Scientist: The target is the GAT domain of Arabidopsis thaliana TOM1-like protein 7: EIESLSLSSLESMRNVMDLVNDMVQAVNPSDKSALKDELIVDLVEQCRSNQKKLIQMLTTTADEDVLARGLELNDSLQVVLARHDAIAS

The starting design is an antibody Fv, its heavy and light chains each numbered sequentially: VH: QVQLVQSGAEVKKPGSSVKVSCKASGGTFSGGQLHWVRQAPGQGLEWIGRIVRVIDITNYNQKFKGRATITADKSTSTAYMELSSLRSEDTAVYYCARFYYRSRRAKDYWGQGTLVTVSS VL: QIQLTQSPSSLSASVGDRVTITCSASSSVSELYWYQQKPGKAPKAWIYYTSRLQSGVPSRFSGSGSGTDYTLTISSLQPEDFATYYCQQSQDGSYTFGGGTKVEIK

Co-folded model of the target and the binder:
Amino acid sequence: EIESLSLSSLESMRNVMDLVNDMVQAVNPSDKSALKDELIVDLVEQCRSNQKKLIQMLTTTADEDVLARGLELNDSLQVVLARHDAIAS
Amino acid sequence: QVQLVQSGAEVKKPGSSVKVSCKASGGTFSGGQLHWVRQAPGQGLEWIGRIVRVIDITNYNQKFKGRATITADKSTSTAYMELSSLRSEDTAVYYCARFYYRSRRAKDYWGQGTLVTVSS
Amino acid sequence: QIQLTQSPSSLSASVGDRVTITCSASSSVSELYWYQQKPGKAPKAWIYYTSRLQSGVPSRFSGSGSGTDYTLTISSLQPEDFATYYCQQSQDGSYTFGGGTKVEIK
Repeated sequence: EIESLSLSSLESMRNVMDLVNDMVQAVNPSDKSALKDELIVDLVEQCRSNQKKLIQMLTTTADEDVLARGLELNDSLQVVLARHDAIAS
Repeated sequence: QVQLVQSGAEVKKPGSSVKVSCKASGGTFSGGQLHWVRQAPGQGLEWIGRIVRVIDITNYNQKFKGRATITADKSTSTAYMELSSLRSEDTAVYYCARFYYRSRRAKDYWGQGTLVTVSS
Repeated sequence: QIQLTQSPSSLSASVGDRVTITCSASSSVSELYWYQQKPGKAPKAWIYYTSRLQSGVPSRFSGSGSGTDYTLTISSLQPEDFATYYCQQSQDGSYTFGGGTKVEIK
């Protein structure tokens, strides 16, 4: 069954992103080994997968409130993932 | 913070086209929706359409479908609205706007407006 | 397509008066927005999600309503409140504005 974009699914995606953001912000920049922990690696990949799904589902969203909130979430995801990528590089 | 700066006033003859630009500065253009709204002299606000750049979607007020074209150029942070087959009733101030929902801190960004006058 | 009808189209009132502007939708909407526009200026967001004041909007303004009937109220009209007020909805994917209510101070 094809999953549709909803306020509850947006909340779930945001919760994962917030956890990643907290974990990335706690990393000591001089010791990048924390970014190789299996938990953070898995959650970052979930954020990337979530972002791809979010963008696809936004193209078919009929609810204007869900569209606006989804666009805001996408902006936040880009910032969090960029922050992770800057440290990991 | 975002500023929306529009191209200058234009005088056009009936049957021609006009292309109004809207350049974003001091912020990101990529994350939201950009709308075009016009206002004829002494009249109310009329929505023309919008572009949602992250998903490459445009939507138009049915009244303008077939005459209005909204585009964006990411490299210059500029959006355009072109209106064809102009008539005298298209005389109006044309605004670009970025609307925000859901937050007390959300800011409404409107361009300064572009007067388009259609007369013979 | 949902139509918005504002009433009155214009009004004139004294400083200190309570002013109420109505906006009726042709079918039910879940949220309504209000804009203020002064002559020669672009509109400003004023009230979002029916009742929430935009940053910088004085507390004498309020919004309420549900379904098809919505109001904007100014509890004690001030000279700076001279403007035209528009309601707006976007639930049906078409961004519809009401016809506006011009408020003049006597």

How does it sit on the target?

Colleague: It has no reliable placement, so I can't say what its residues touch. Every structure and effect here is computed by structure prediction, not measured.

Scientist: How is predicted binding affected by heavy Ser30 to Asn and Gly31 to Ser, in CDR-H1?

Colleague: It isn't, really. With these slightly larger polar residues the antibody still finds no definite position, and the start remains the best design so far.

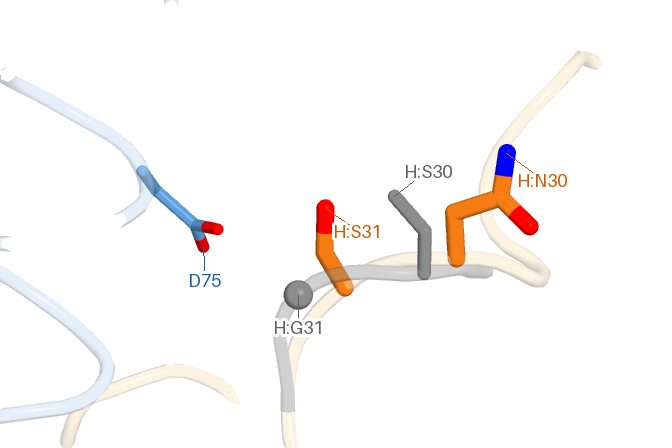
Heavy Ser30 to Asn and Gly31 to Ser, with old side chains gray, new ones orange and target Asp75 blue. These views use one predicted model apiece and draw its polar contacts as dashes; the description keeps to bonds found in a majority of the models.

Scientist: Is heavy Ile57 to Thr in CDR-H2, with light Ser90 to His in CDR-L3, worth synthesizing for tighter binding?

Colleague: Probably not; predicted binding looks just as poor, and the placement is still unresolved.

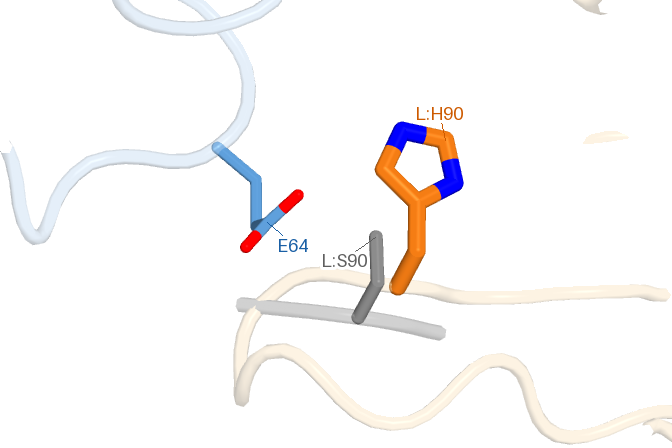
Light Ser90 to His, with target Glu64.

Scientist: Is heavy Gln33 to Ser in CDR-H1, with heavy Ile55 to Leu in CDR-H2, predicted to bind more tightly than the start?

Colleague: No, modelled binding is essentially unchanged. There is no trustworthy interface in which to judge either substitution.

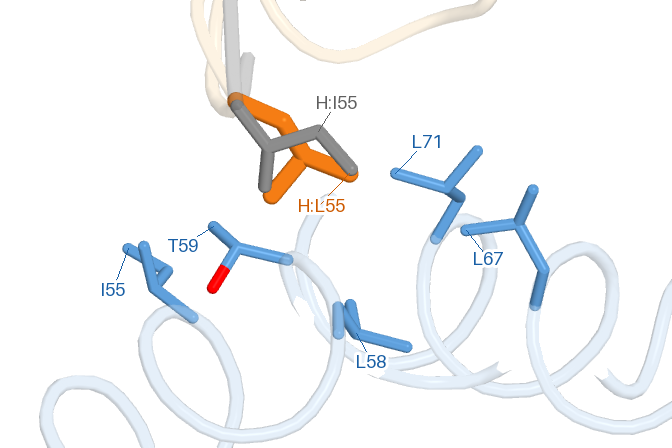
Heavy Ile55 to Leu, with target Ile55, Leu58, Thr59, Leu67 and Leu71.

Scientist: True or false: heavy Arg50 to Tyr in CDR-H2, with light Ser90 to His, would boost predicted affinity.

Colleague: False; it stays level. Trading a positive charge for an aromatic ring, alongside the histidine, leaves the pose uncertain.

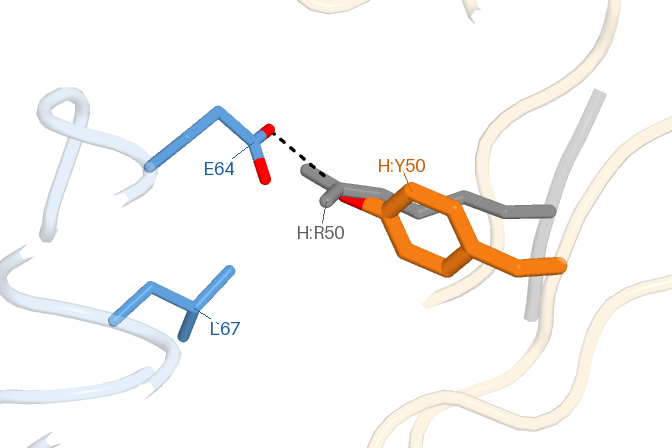
Heavy Arg50 to Tyr, with target Glu64 and Leu67.

Scientist: Assume heavy Arg50 to Val is introduced with light Tyr49 to Arg, in CDR-L2. Is binding predicted to drop?

Colleague: No, it's predicted to stay equally poor. Moving a positive charge from one loop to another doesn't settle the antibody.

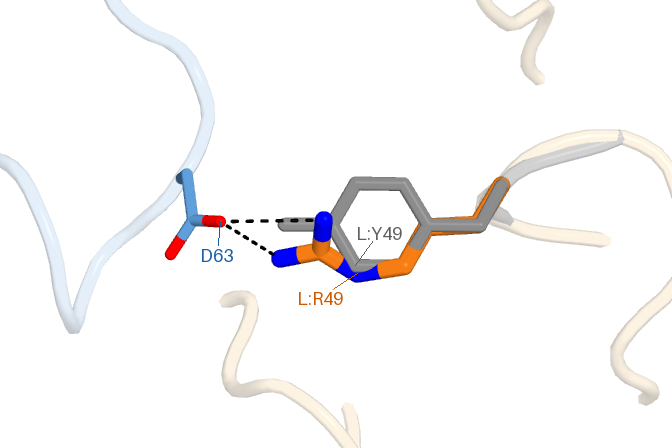
Light Tyr49 to Arg, with target Asp63 and the old binder laid onto the new pose.

Scientist: Does heavy Gly31 to Ala, with heavy Arg102 to Trp in CDR-H3, give better predicted affinity?

Colleague: No, about equal. Even with a large aromatic side chain, no dependable pose emerges. None of these substitutions is carried forward.

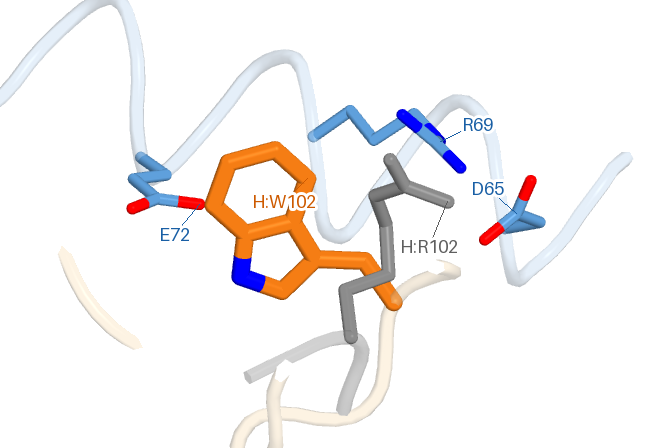
Heavy Arg102 to Trp, with target Asp65, Arg69 and Glu72.

Scientist: How is predicted binding affected by heavy Val52 to Ile in CDR-H2 and heavy Phe99 to Pro in CDR-H3?

Colleague: Positively, and this becomes the best design so far. The antibody now takes a definite position on the target's helices. Heavy Ile52 rests against target Leu71, while heavy Pro99 makes no consistent contact. Isoleucine's extra carbon may improve the hydrophobic fit, and proline may reshape or stiffen its loop, but they arrive together, so neither gets sole credit.

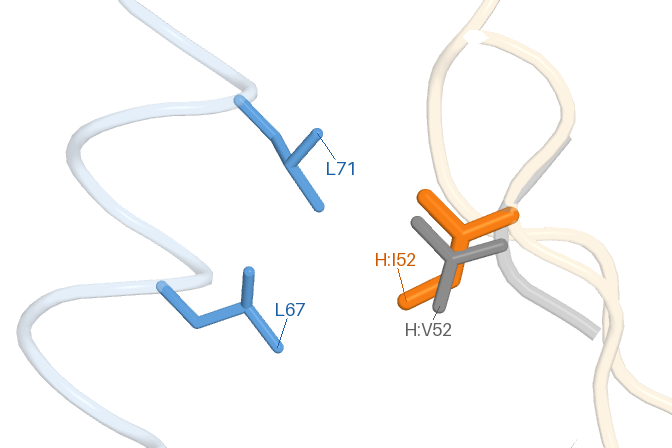
Heavy Val52 to Ile, with target Leu67 and Leu71.

Scientist: In that design, heavy Gly32 grazes target Leu71 and Asp75, and heavy Val54 lies against target Ile55. Is heavy Gly32 to Tyr with Val54 to Ile worth synthesizing for tighter binding?

Colleague: No, it's predicted to bind worse, so both are dropped. The defined pose is lost. Each substitution adds bulk where the partners already meet, so crowding is plausible, though I can't say at which position.

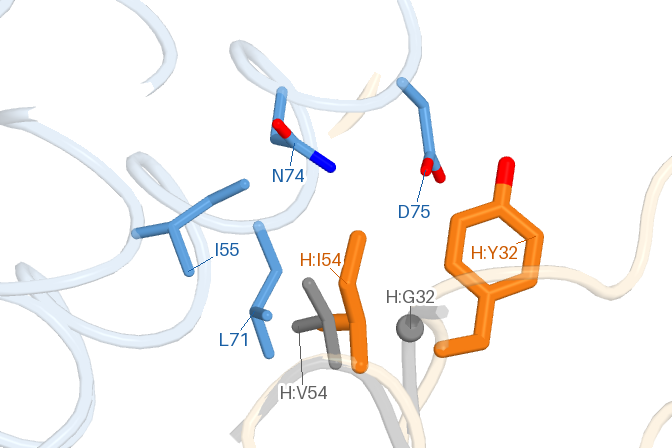
Heavy Gly32 to Tyr and Val54 to Ile, with target Ile55, Leu71, Asn74 and Asp75.

Scientist: Light Ser90 and Gly93, in CDR-L3, both brush target Glu64. Is light Ser90 to Tyr with Gly93 to Asn predicted to bind more tightly than the best design so far?

Colleague: No; modelled binding is probably weaker, and neither is kept. Light Tyr90 leans on target Glu64 and hydrogen-bonds to it, light Asn93 only skims it, and heavy Arg102 gains a salt bridge to target Asp65. But hydrogen bonds vanish from heavy Ser30 to target Asp75 and from light Tyr95 to target Glu64, and light Tyr49 loses its packing against target Asp65. The new contacts may not repay those they displace.

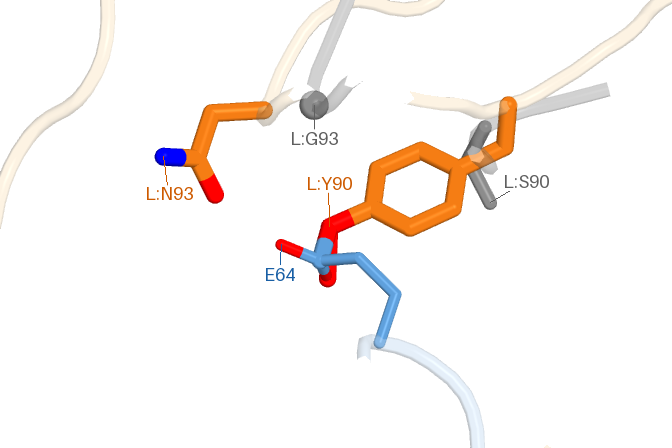
Light Ser90 to Tyr and Gly93 to Asn, with target Glu64.

Scientist: Heavy Arg102 just reaches target Arg69, and light Gln54, in CDR-L2, has no lasting contact. True or false: heavy Arg102 to Tyr with light Gln54 to Glu would boost predicted affinity.

Colleague: False; it stays about level, so the best design so far stands. Heavy Tyr102 lies against target Ala68 and Glu72, while light Glu54 remains unengaged. Target Asp75 exchanges its salt bridge with heavy Arg98 for one with heavy Arg105, and light Tyr49 loses its hydrogen bond and packing with target Asp65. Gains and losses seem to cancel.

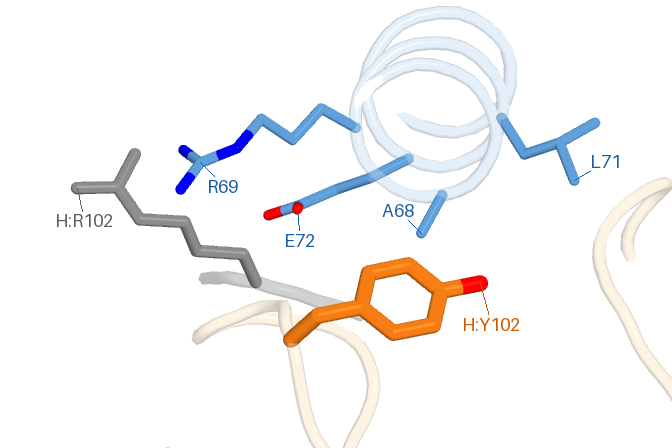
Heavy Arg102 to Tyr, with target Ala68, Arg69, Leu71 and Glu72.

Scientist: Heavy Ser103, in CDR-H3, hydrogen-bonds to target Glu72, and light Gly93 grazes target Glu64. Assume heavy Ser103 to Arg and light Gly93 to Arg are introduced. Is binding predicted to drop?

Colleague: Yes, probably, so both are left behind. Heavy Arg103 forms a salt bridge with target Asp18 but approaches the positive target Arg14. Light Arg93 hydrogen-bonds to the backbone of target Leu58 and Thr61. Elsewhere, heavy Arg102 pairs with target Glu72, but light Glu31 nears the similarly negative target Asp63. Heavy Val54 loses its packing with target Ile55, heavy Arg98 its salt bridge to target Asp75, and light Tyr49 its hydrogen bond to target Asp65. Those losses and repulsions may outweigh the gains.

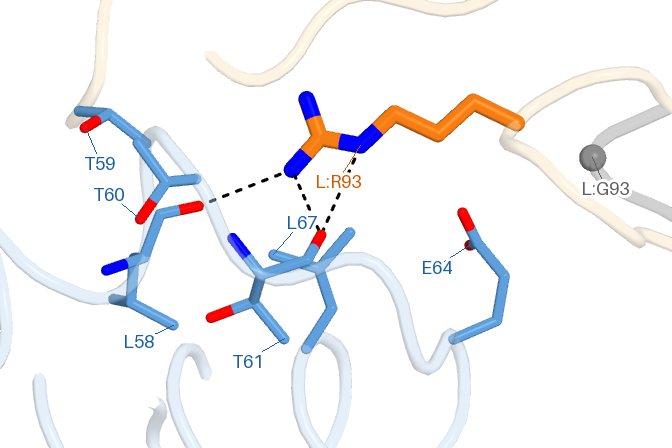
Light Gly93 to Arg, with target Leu58, Thr59, Thr60, Thr61, Glu64 and Leu67.

Scientist: Heavy Phe29, in CDR-H1, makes no regular contact, and heavy Ile55 sits against target Leu58 and Thr59. Does heavy Phe29 to Gly with Ile55 to Leu give better affinity?

Colleague: Yes, better predicted affinity, making this the best design so far. Heavy Leu55 keeps both neighbours and also reaches target Ile55 and Leu71. Heavy Gly29 brushes target Asp75, while heavy Ser30 loses its hydrogen bond there. Leucine branches farther from the backbone and may fit this hydrophobic patch better, though its effect isn't isolated. Paired with heavy Gln33 to Ser in the starting design it brings no gain, so any benefit seems to depend on context.

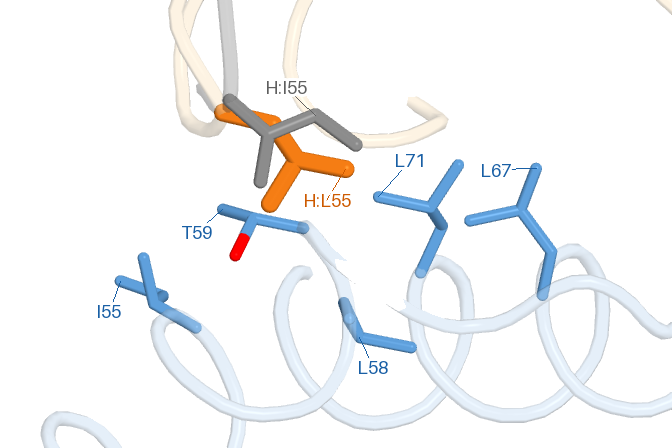
Heavy Ile55 to Leu, with target Ile55, Leu58, Thr59, Leu67 and Leu71.

Scientist: Heavy Pro99 has no steady partner, and heavy Arg102 now rests on target Asp65. How is predicted binding affected by heavy Pro99 to Leu and Arg102 to Leu?

Colleague: It isn't, really, and neither is retained. Heavy Leu99 is likewise unengaged, and heavy Leu102 lies against target Arg69 and Glu72. Other gains include heavy Ile52 meeting target Leu67 and heavy Tyr100 hydrogen-bonding to target Asp75, but heavy Ser103 loses its bond to target Glu72. It looks like an even trade, and suggests that proline isn't essential at heavy position 99.

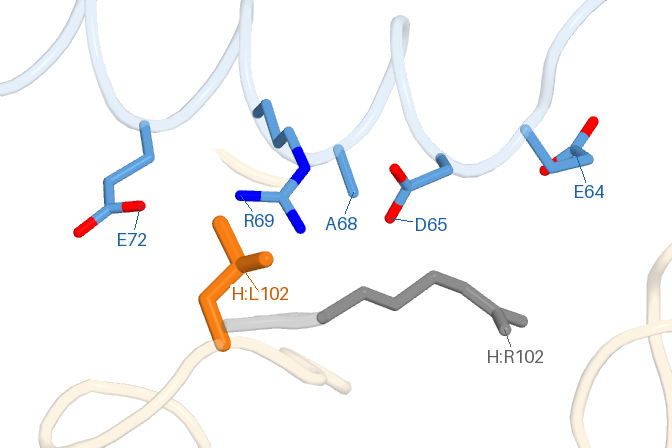
Heavy Arg102 to Leu, with target Glu64, Asp65, Ala68, Arg69 and Glu72.

Scientist: Heavy Gly31 hydrogen-bonds through its backbone to target Asp75, and heavy Gln33 presses against target Leu71. Is heavy Gly31 to Ser with Gln33 to Ala worth synthesizing for tighter binding?

Colleague: No, it's predicted to bind far worse, and both are discarded. The antibody no longer has a reliable placement. Glycine may allow a backbone shape that serine disfavors, and alanine may be too short to cover target Leu71. Either or both could be responsible.

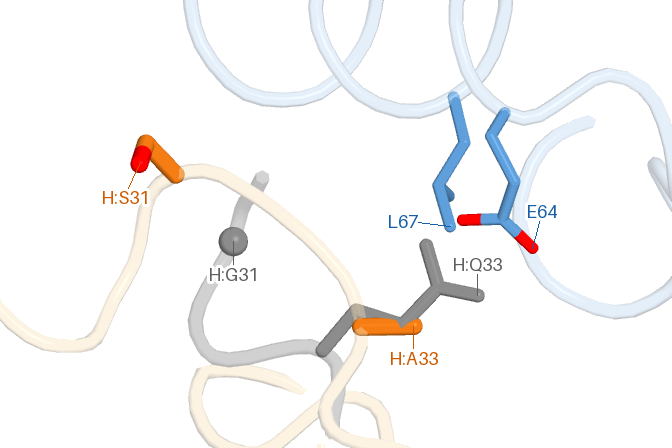
Heavy Gly31 to Ser and Gln33 to Ala, with target Glu64 and Leu67 and the old binder laid onto the new pose.

Scientist: Heavy Gly29 skims target Asp75, and heavy Ser103 hydrogen-bonds to target Glu72. Does heavy Gly29 to Phe with Ser103 to Gly bind more tightly than the best design so far?

Colleague: Yes, it's predicted to bind more tightly, and both are kept. Heavy Gly103 makes a backbone hydrogen bond to target Arg69. The restored heavy Phe29 has no consistent contact, but heavy Ser30 regains its bond to target Asp75. Target Glu72 gains a salt bridge with heavy Arg98 and packing from heavy Tyr100, while heavy Leu55 lets go of target Thr59. Phenylalanine may support CDR-H1 while glycine lets CDR-H3 settle differently, but their shares can't be separated.

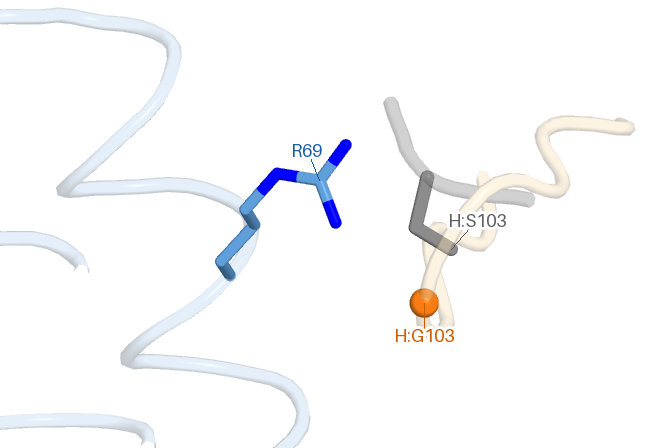
Heavy Ser103 to Gly, with target Arg69 and the old binder laid onto the new pose.

Scientist: Which design is best overall?

Colleague: That one, which differs from the start by heavy Val52 to Ile, Ile55 to Leu, Phe99 to Pro and Ser103 to Gly. Its predicted binding is far better than the start's, with moderate confidence in the interface. Its sequence is: VH: QVQLVQSGAEVKKPGSSVKVSCKASGGTFSGGQLHWVRQAPGQGLEWIGRIIRVLDITNYNQKFKGRATITADKSTSTAYMELSSLRSEDTAVYYCARPYYRGRRAKDYWGQGTLVTVSS VL: QIQLTQSPSSLSASVGDRVTITCSASSSVSELYWYQQKPGKAPKAWIYYTSRLQSGVPSRFSGSGSGTDYTLTISSLQPEDFATYYCQQSQDGSYTFGGGTKVEIK

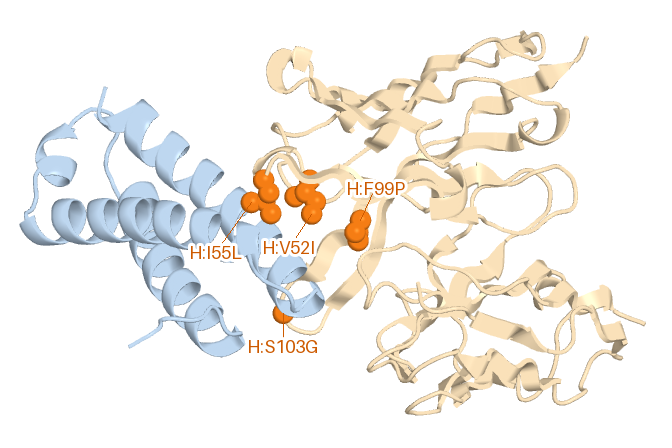
The whole final complex, with the target pale blue, the binder pale orange and side chains that differ from the start as orange spheres.

Scientist: So what does this target want from a binder?

Colleague: The predictions favor medium-sized aliphatic side chains on its hydrophobic patch: heavy Ile52 on target Leu71, heavy Val54 on target Ile55, and heavy Leu55 on target Leu58 and Leu71. Nearby, the aromatic heavy Tyr100 and Tyr101 cover target Glu72 and Ala68, respectively.

For the charged surroundings they favor complementary partners. Heavy Arg50 pairs with target Glu64, and heavy Arg98 with target Glu72 and Asp75. Heavy Ser30 and the heavy Gly31 backbone hydrogen-bond to target Asp75, while light Tyr49 and the heavy Gly103 backbone do so to target Arg69. Heavy position 102 seems tolerant, even though its arginine ends up against the like-charged target Arg14.

The warnings all come from paired substitutions. The predictions disfavor adding bulk at heavy Gly32 and Val54, and probably also large residues at light Ser90, light Gly93 and heavy position 103, where new contacts come at the cost of existing ones. Most strongly, they disfavor giving up heavy Gly31 and Gln33 together.